Design changes in a minibinder against a surface-adhesin protein E-like domain

Target sequence: MYKMRVLTLKKYVFGLLMLAIAPANAEYQSYGISEQIDYLLIPKTHIWRDNPRMWTIKQYLDSGSKFSLVYALQEADCDRNKLRYRSQTWVIRNDSEEDQLLTDTSVKKWRNLKSESFEEILHTFLCTYVQEKEDE

Starting binder, 77 residues: MVFRFFQDDGNPFFNSGGDVTPETEYRVFAHRFRVLVEEIASGSDTEEEREERLEEIEELLEILKELRKEIERQRRQ

Predicted complex (target, then binder):
């Protein structure tokens, strides 16, 4: 119950934010926080193709976790309400100065949106993001 | 279209801190670029996969150009 209210509220606020300030000053925007992971999206990397795509980041807030960040290029099928990964890069914490990087370039199968999840928010953003314009 | 924006008393906050920096992003996207180039050079992709990888490379080059500008700008300040 609580998750649905929070997700619904963030969805509306996020849409308003994107219309008002996204291209000017925001490099990253959170679309959810759960289990000490901040789910970020990068609006300036959003590209309309046959299926829209954009880079997202999982920022691991727990300094003891294996990953610090996971970058993912995600793509939405707006007609069938599905998402898929096109690419992922894990930033793996290392005791030395430099974190290790691991990349998967394979395009994954389309997956269904999980109910009551941040995936619904991400899909909505991918499918409804509009560059700022006076309209007309 | 339009837009107007938002301005409310409870800031719907974007995350400005943590490990996400222009230098880390550059490192991630440059690594991704190198991996894609190696994959294309291997010759193992189908024609469709190769076209998709080339499109991704073009997108990454634009991202890297913008990140390089931002990193240089920050170093001068």
């Amino acid at each position: 119950m609580y998750k649905m209210r929070v997700l619904t509220l963030k969805k509306y606020v996020f849409g308003l934010l994107m219309l008002a300030i996204a291209p000017a000053n925001a490099e990253y925007q959170s679309y959810g926080i759960s289990e000490q992971i901040d789910y970020l999206l990068i609006p300036k990397t959003h590209i309309w193709r046959d299926n829209p795509r954009m880079w997202t980041i999982k920022q691991y807030l727990d300094s003891g976790s294996k990953f610090s960040l996971v970058y993912a290029l995600q793509e939405a099928d707006c007609d069938r309400n599905k998402l898929r990964y096109r690419s992922q890069t894990w930033v793996i914490r290392n005791d030395s100065e430099e974190d290790q990087l691991l990349t998967d370039t394979s395009v994954k199968k389309w997956r269904n949106l999980k109910s009551e999840s941040f995936e619904e928010i991400l899909h909505t953003f991918l499918c409804t993001y509009v560059q700022e314009k006076e309209d007309e | 279209m339009v837009f107007r924006f938002f301005q409310d008393d409870g800031n719907p906050f974007f995350n400005s801190g943590g490990d996400v920096t222009p230098e880390t992003e550059y490192r991630v996207f440059a690594h991704r670029f190198r991996v894609l180039v190696e994959e294309i050079a291997s010759g193992s992709d189908t024609e469709e996969e190769r076209e998709e990888r080339l499109e991704e490379i073009e997108e990454l080059l634009e991202i890297l150009k913008e990140l390089r500008k931002e990193i240089e700008r920050q170093r001068r300040q």

The target is a surface-adhesin protein E-like domain-containing protein from Pseudomonadota, and the site lies mostly on its strands. The binder's second helix covers target Y28, W55, Y71, L101 and T103, while its third reaches target T45, I47, R49 and R86. All structures and binding effects here, however plausible, are computed rather than measured. Each variant changes the incumbent, the best binder so far, and is compared with it.

1. Once R27L and E52D are introduced, the predicted interaction persists about unaltered. Binder R27 bonds to target E98 and the D99 backbone, whereas leucine only grazes target L101. Binder D52 keeps the salt bridge to target R86 and adds one to target R53, and binder S16 picks up target D99. Gains may offset losses. The starting binder remains the incumbent.

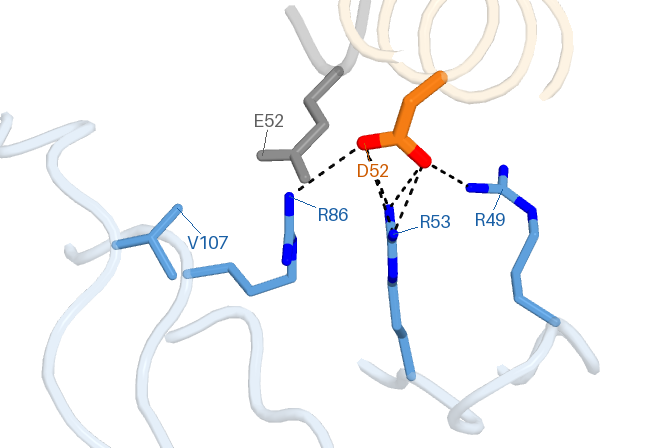
E52D near target R49, R53 and R86, with the old side chain gray, the new one orange and target residues blue. The close-ups each come from a single predicted structure, whose polar contacts are dashed; the text goes by what most predictions agree on, which may be fewer bonds.

2. Predicted affinity class for F3L, F6Y and E52Y: essentially unaltered. Binder L3 finds target I121, while position 6 trades packing on target L16 for a glancing contact with S30. Binder Y52 rests on target R86 and V107 without the salt bridge, and binder E55 pairs with target R53. None of the changes is kept.

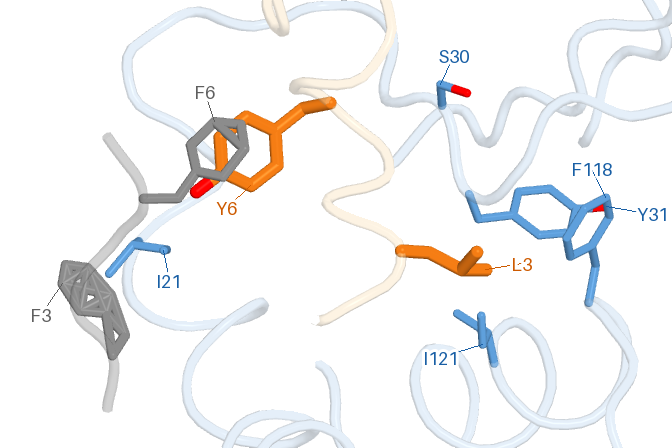
F3L and F6Y near target S30 and I121, with the old binder overlaid on the new pose.

3. F3W is likely neutral for binding the target. Neither aromatic ring makes a lasting contact from this binder loop, so the extra bulk apparently has nothing to grip. The incumbent stands.

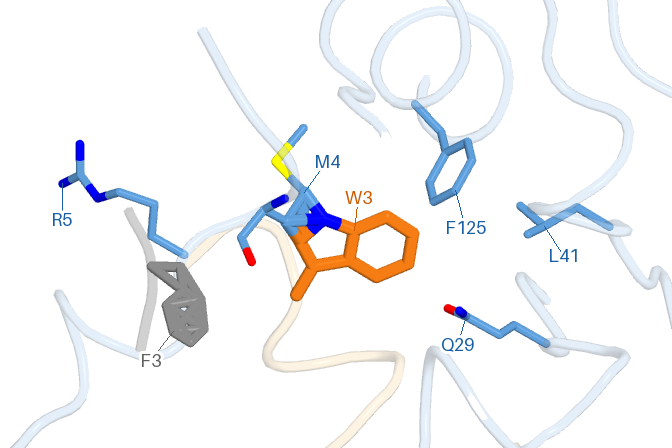
F3W near target M4, Q29 and F125, with the old binder overlaid on the new pose.

4. M1H, F3S and D19H together have little effect on predicted binding. Binder positions 1 and 3 stay unengaged. Position 19 gives up target L69 and a salt bridge to R93, and leans on target Q59 instead, suggesting that the bridge is dispensable. The variant is set aside.

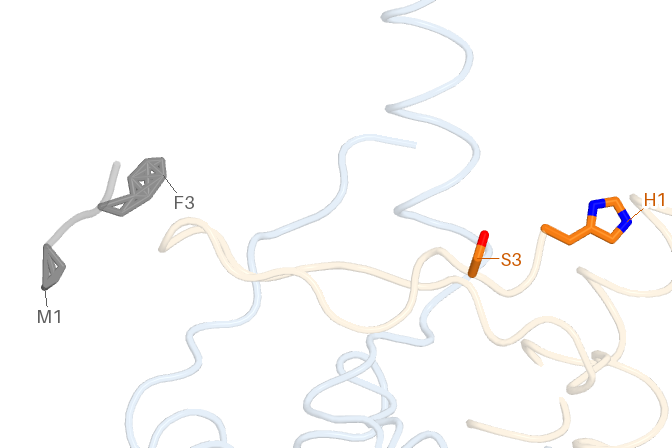
F3S and M1H, with the old binder overlaid on the new pose and no target residue close enough to draw.

5. The complex bearing H31F and E59D is likely far tighter than the incumbent's. Binder F31 gives up histidine's hydrogen bond to target T103 but spreads across L101, L102 and T103, a largely nonpolar patch that should suit a phenyl ring. The shorter binder D59 retains target I47 and R49. As the pose shifts, binder R32 bonds to target T103 and the D104 backbone, and binder E55 pairs with target R53. Both changes carry forward, their separate shares unknown.

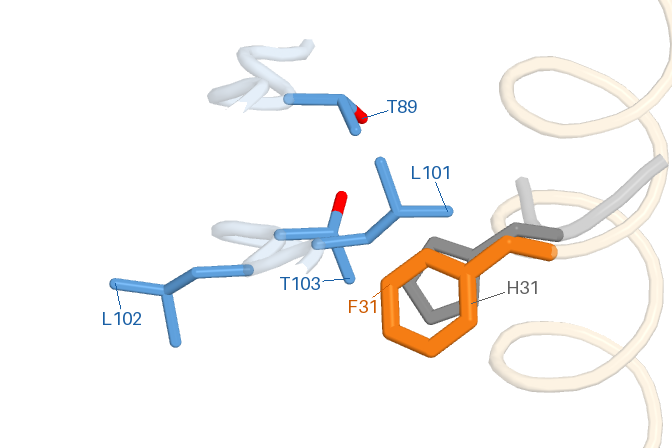
H31F beside target T89, L101, L102 and T103.

6. In the P22N variant, the modelled interaction is strengthened. Proline, early in the binder's second helix, makes no steady contact, and asparagine only brushes target E27 and Y28. The benefit may be indirect: in the adjusted pose, binder E25 hydrogen-bonds to target Y71, binder L36 meets target T105, and binder E56 meets target L73. This becomes the incumbent.

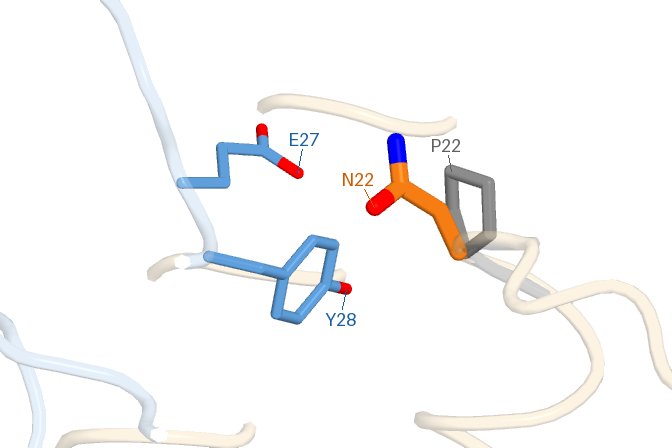
P22N beside target E27 and Y28.

7. Once F14D and R32V are introduced, the predicted interaction strengthens. Binder position 14 is unengaged before and after. Position 32 abandons target S87, T103, D104 and T105 and settles against W55, whose indole plausibly suits a compact hydrophobic partner. Binder E56 gains a salt bridge to target R86, although binder R53 now approaches that same positive charge and binder F31, V35 and E39 lose some packing. Both changes are kept, with neither tested alone.

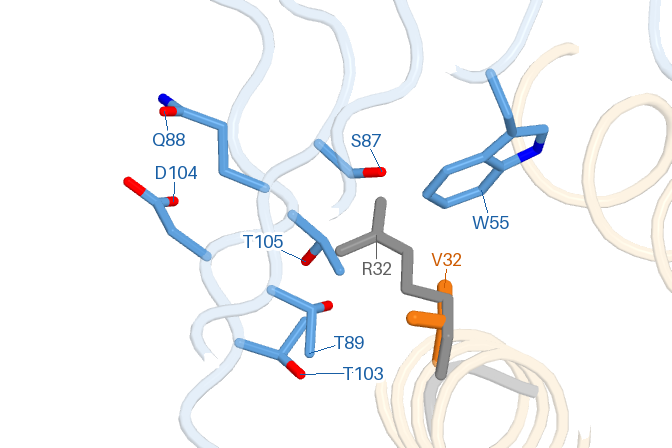
R32V among target W55, S87, T103 and T105.

8. Predicted affinity class for Q7N: essentially unaltered. Neither amide engages the target from the binder's first helix, so shortening it presumably matters little. Q7 stays.

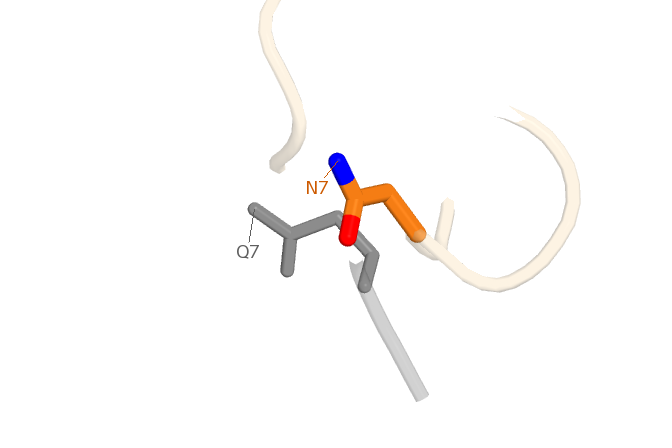
Q7N, with the old binder overlaid on the new pose and no target residue close enough to draw.

9. The combination of R4H, R53L and D59G is likely very detrimental to binding, and the binder adopts another pose. Binder position 53 loses target T105, position 59 loses target I47 and its R49 salt bridge, and position 4 remains unengaged. Glycine may also destabilize the third helix, but no single change can be blamed. All are discarded.

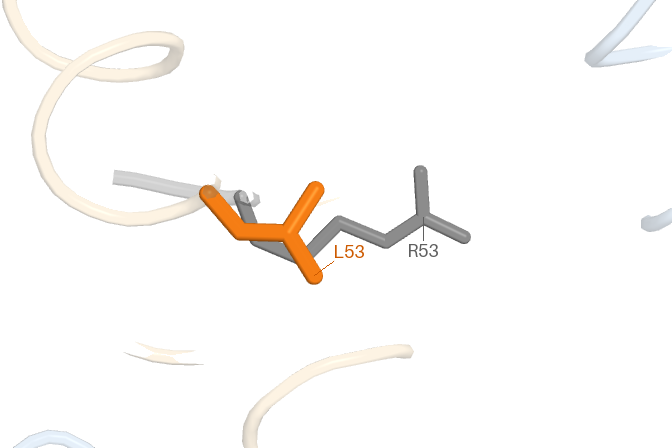
R53L, with the old binder overlaid on the new pose and no target residue close enough to draw.

10. R4V greatly weakens predicted binding and alters the pose. Neither residue holds onto the target, so the contacts do not explain this. It does raise the possibility that R4H contributed to the previous result. Binder R4 stays.

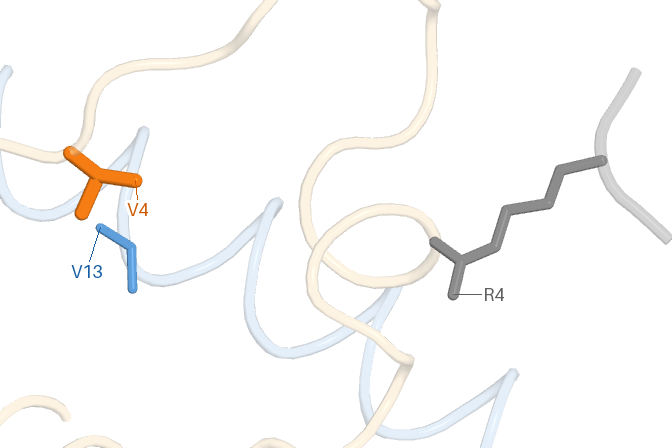
R4V near target V13, with the old binder overlaid on the new pose.

11. The complex bearing F3T and I63S is likely far looser, with the binder placed differently. Binder I63 rests on target T45, a contact that the small, polar serine lacks. Position 3 is unengaged and has tolerated other residues, making I63S the likelier cause, though it is not isolated. Neither is kept.

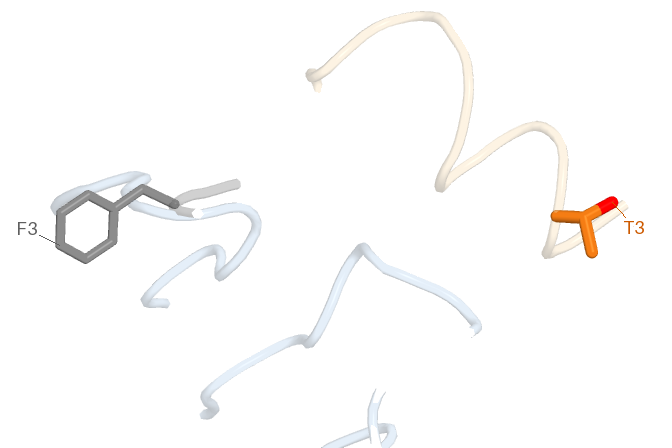
F3T, with the old binder overlaid on the new pose and no target residue close enough to draw.

12. In the R27Y variant, the modelled interaction is greatly weakened. Binder R27 hydrogen-bonds to the target D99 backbone; tyrosine instead lies against target E98 in a different pose. Leucine lost that bond without a net penalty in variant 1, albeit alongside E52D in an earlier binder, so the trouble may be fitting a rigid ring beside this acidic loop. R27 stays.

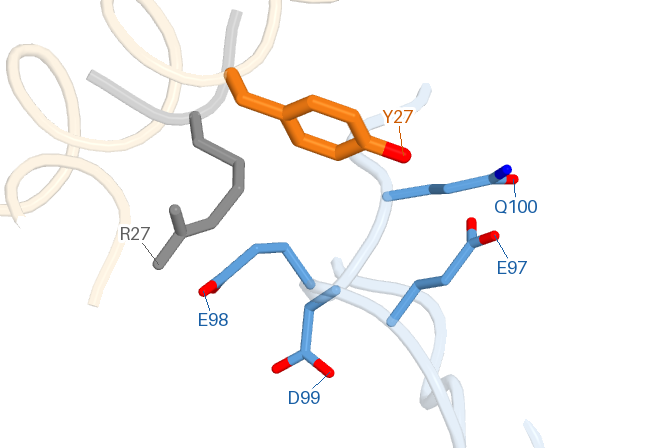
R27Y near target E97, E98 and D99, with the old binder overlaid on the new pose.

13. Once M1W and V35T are introduced, the predicted interaction is about unchanged. Binder position 1 remains free. Where binder V35 skims target T105, the similarly shaped threonine packs against T103 and T105, and binder F31 regains target L102. The added contacts bring no evident advantage, and the incumbent stands.

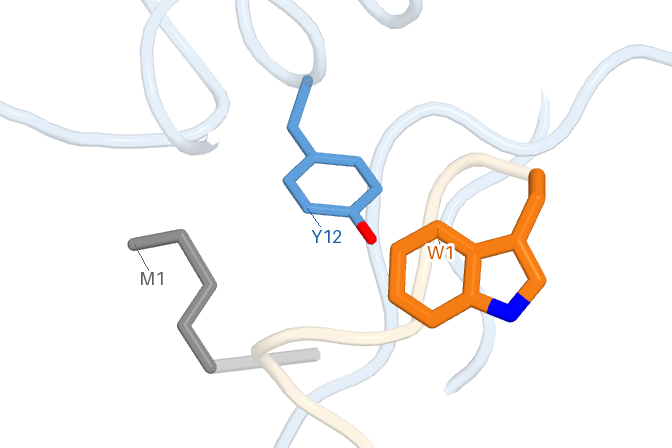
M1W near target Y12, with the old binder overlaid on the new pose.

14. Predicted affinity class for V20L, E25S and R53K: improved. Binder L20 keeps the hydrophobic group of target Y28, I57 and L69 but leaves Q59. Binder S25 no longer packs on target Y28, yet preserves hydrogen bonds to Y28 and Y71 and adds a backbone bond to Y71, perhaps because a small residue allows a closer approach. Binder K53 leaves target T105 and R86, possibly easing repulsion from the latter. Binder N22 now bonds to target Y28, and binder E55 to target R49. All three changes carry forward as a set.

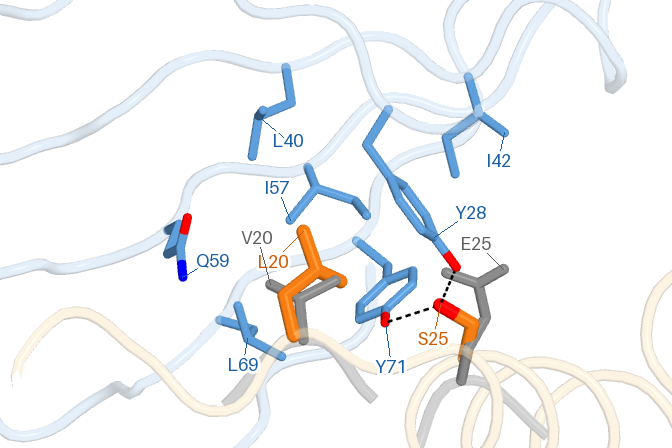
V20L and E25S among target Y28, I57, L69 and Y71.

15. D19L is likely neutral for binding. Both side chains merely graze target L69, so leucine presumably buries little. Binder L20, R27 and E39 gain packing on target Q59, E98 and T105 respectively, with no overall benefit. D19 stays.

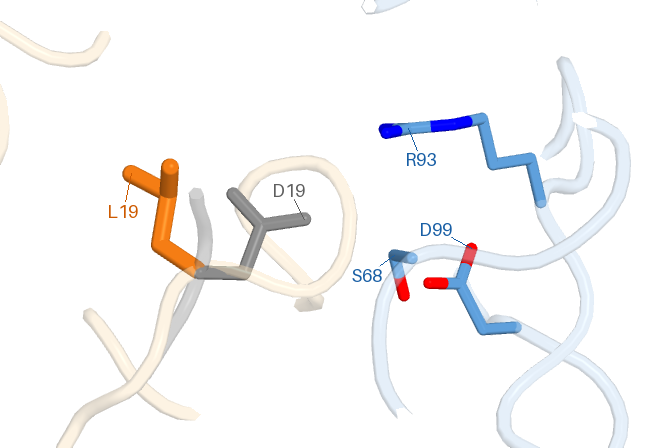
D19L near target S68, R93 and D99.

16. E39P greatly weakens predicted binding. Binder E39 hydrogen-bonds to target T105, but the variant cannot be placed reliably, so its contacts are unknown. Proline lacks both the carboxylate and a backbone NH, and may distort the second helix. It is discarded.

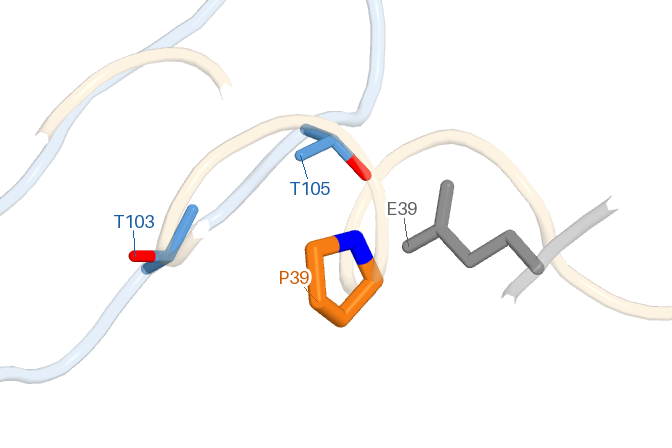
E39P near target T103 and T105, with the variant overlaid on the earlier design's pose.

17. The complex bearing S25I, F29V and E52K is likely far looser. In a different pose, binder position 25 loses its bonds to target Y28 and Y71, position 29 loses target W55 and Y71, and position 52 loses target R86. Removing a hydroxyl, shrinking an aromatic side chain and putting a positive charge near arginine could each hurt. None is kept.

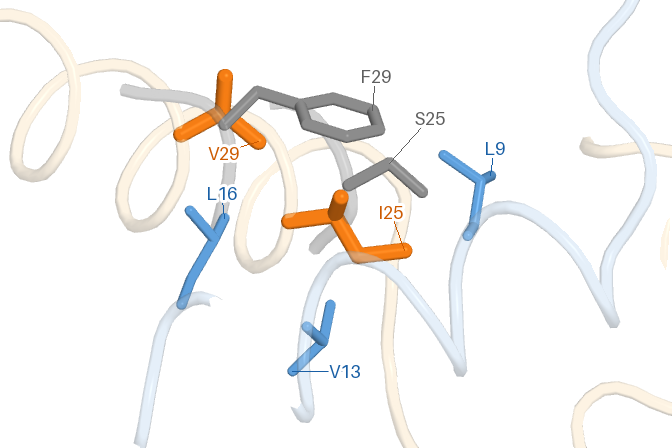
S25I and F29V near target L9, V13 and L16, with the old binder overlaid on the new pose.

The best design is variant 14, carrying F14D, V20L, P22N, E25S, H31F, R32V, R53K and E59D. Its interface is modelled with confidence, and it is predicted to bind far better than the start.

Final binder: MVFRFFQDDGNPFDNSGGDLTNETSYRVFAFVFRVLVEEIASGSDTEEEREEKLEEIEDLLEILKELRKEIERQRRQ

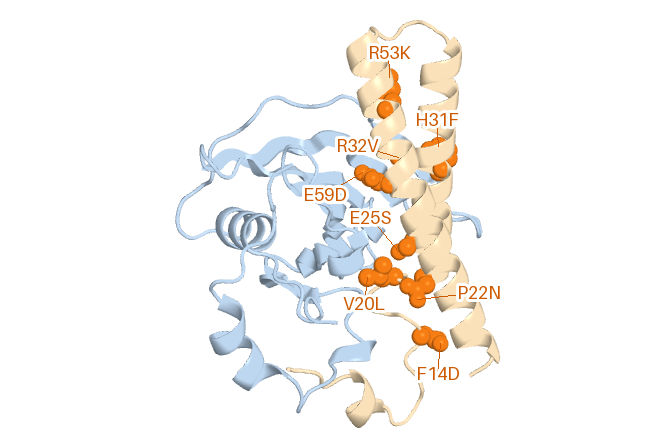
The final complex, with the target pale blue, the binder pale orange and side chains that differ from the start as orange spheres.

The predictions favor a hydrophobic center: binder L20 against target Y28, I57 and L69; binder V28 and F29 against target Y71; binder F29, V32 and L60 against target W55; and binder F31 across target L101 and T103. Small polar residues at binder 22 and 25 supply hydrogen bonds around target Y28 and Y71. At the edges, the favored design retains binder R27 by target E98 and D99, binder E39 by target T105, and binder I63 on target T45. Acidic side chains at binder 52, 55, 56, 58 and 59 complement target R49, R53 and R86.

The predictions disfavor tyrosine at binder 27, proline at 39 and, for unclear reasons, valine at 4. On evidence from combined changes only, they also argue against shrinking binder F29 or I63, making position 25 bulky and nonpolar, or putting lysine at 52 or glycine at 59.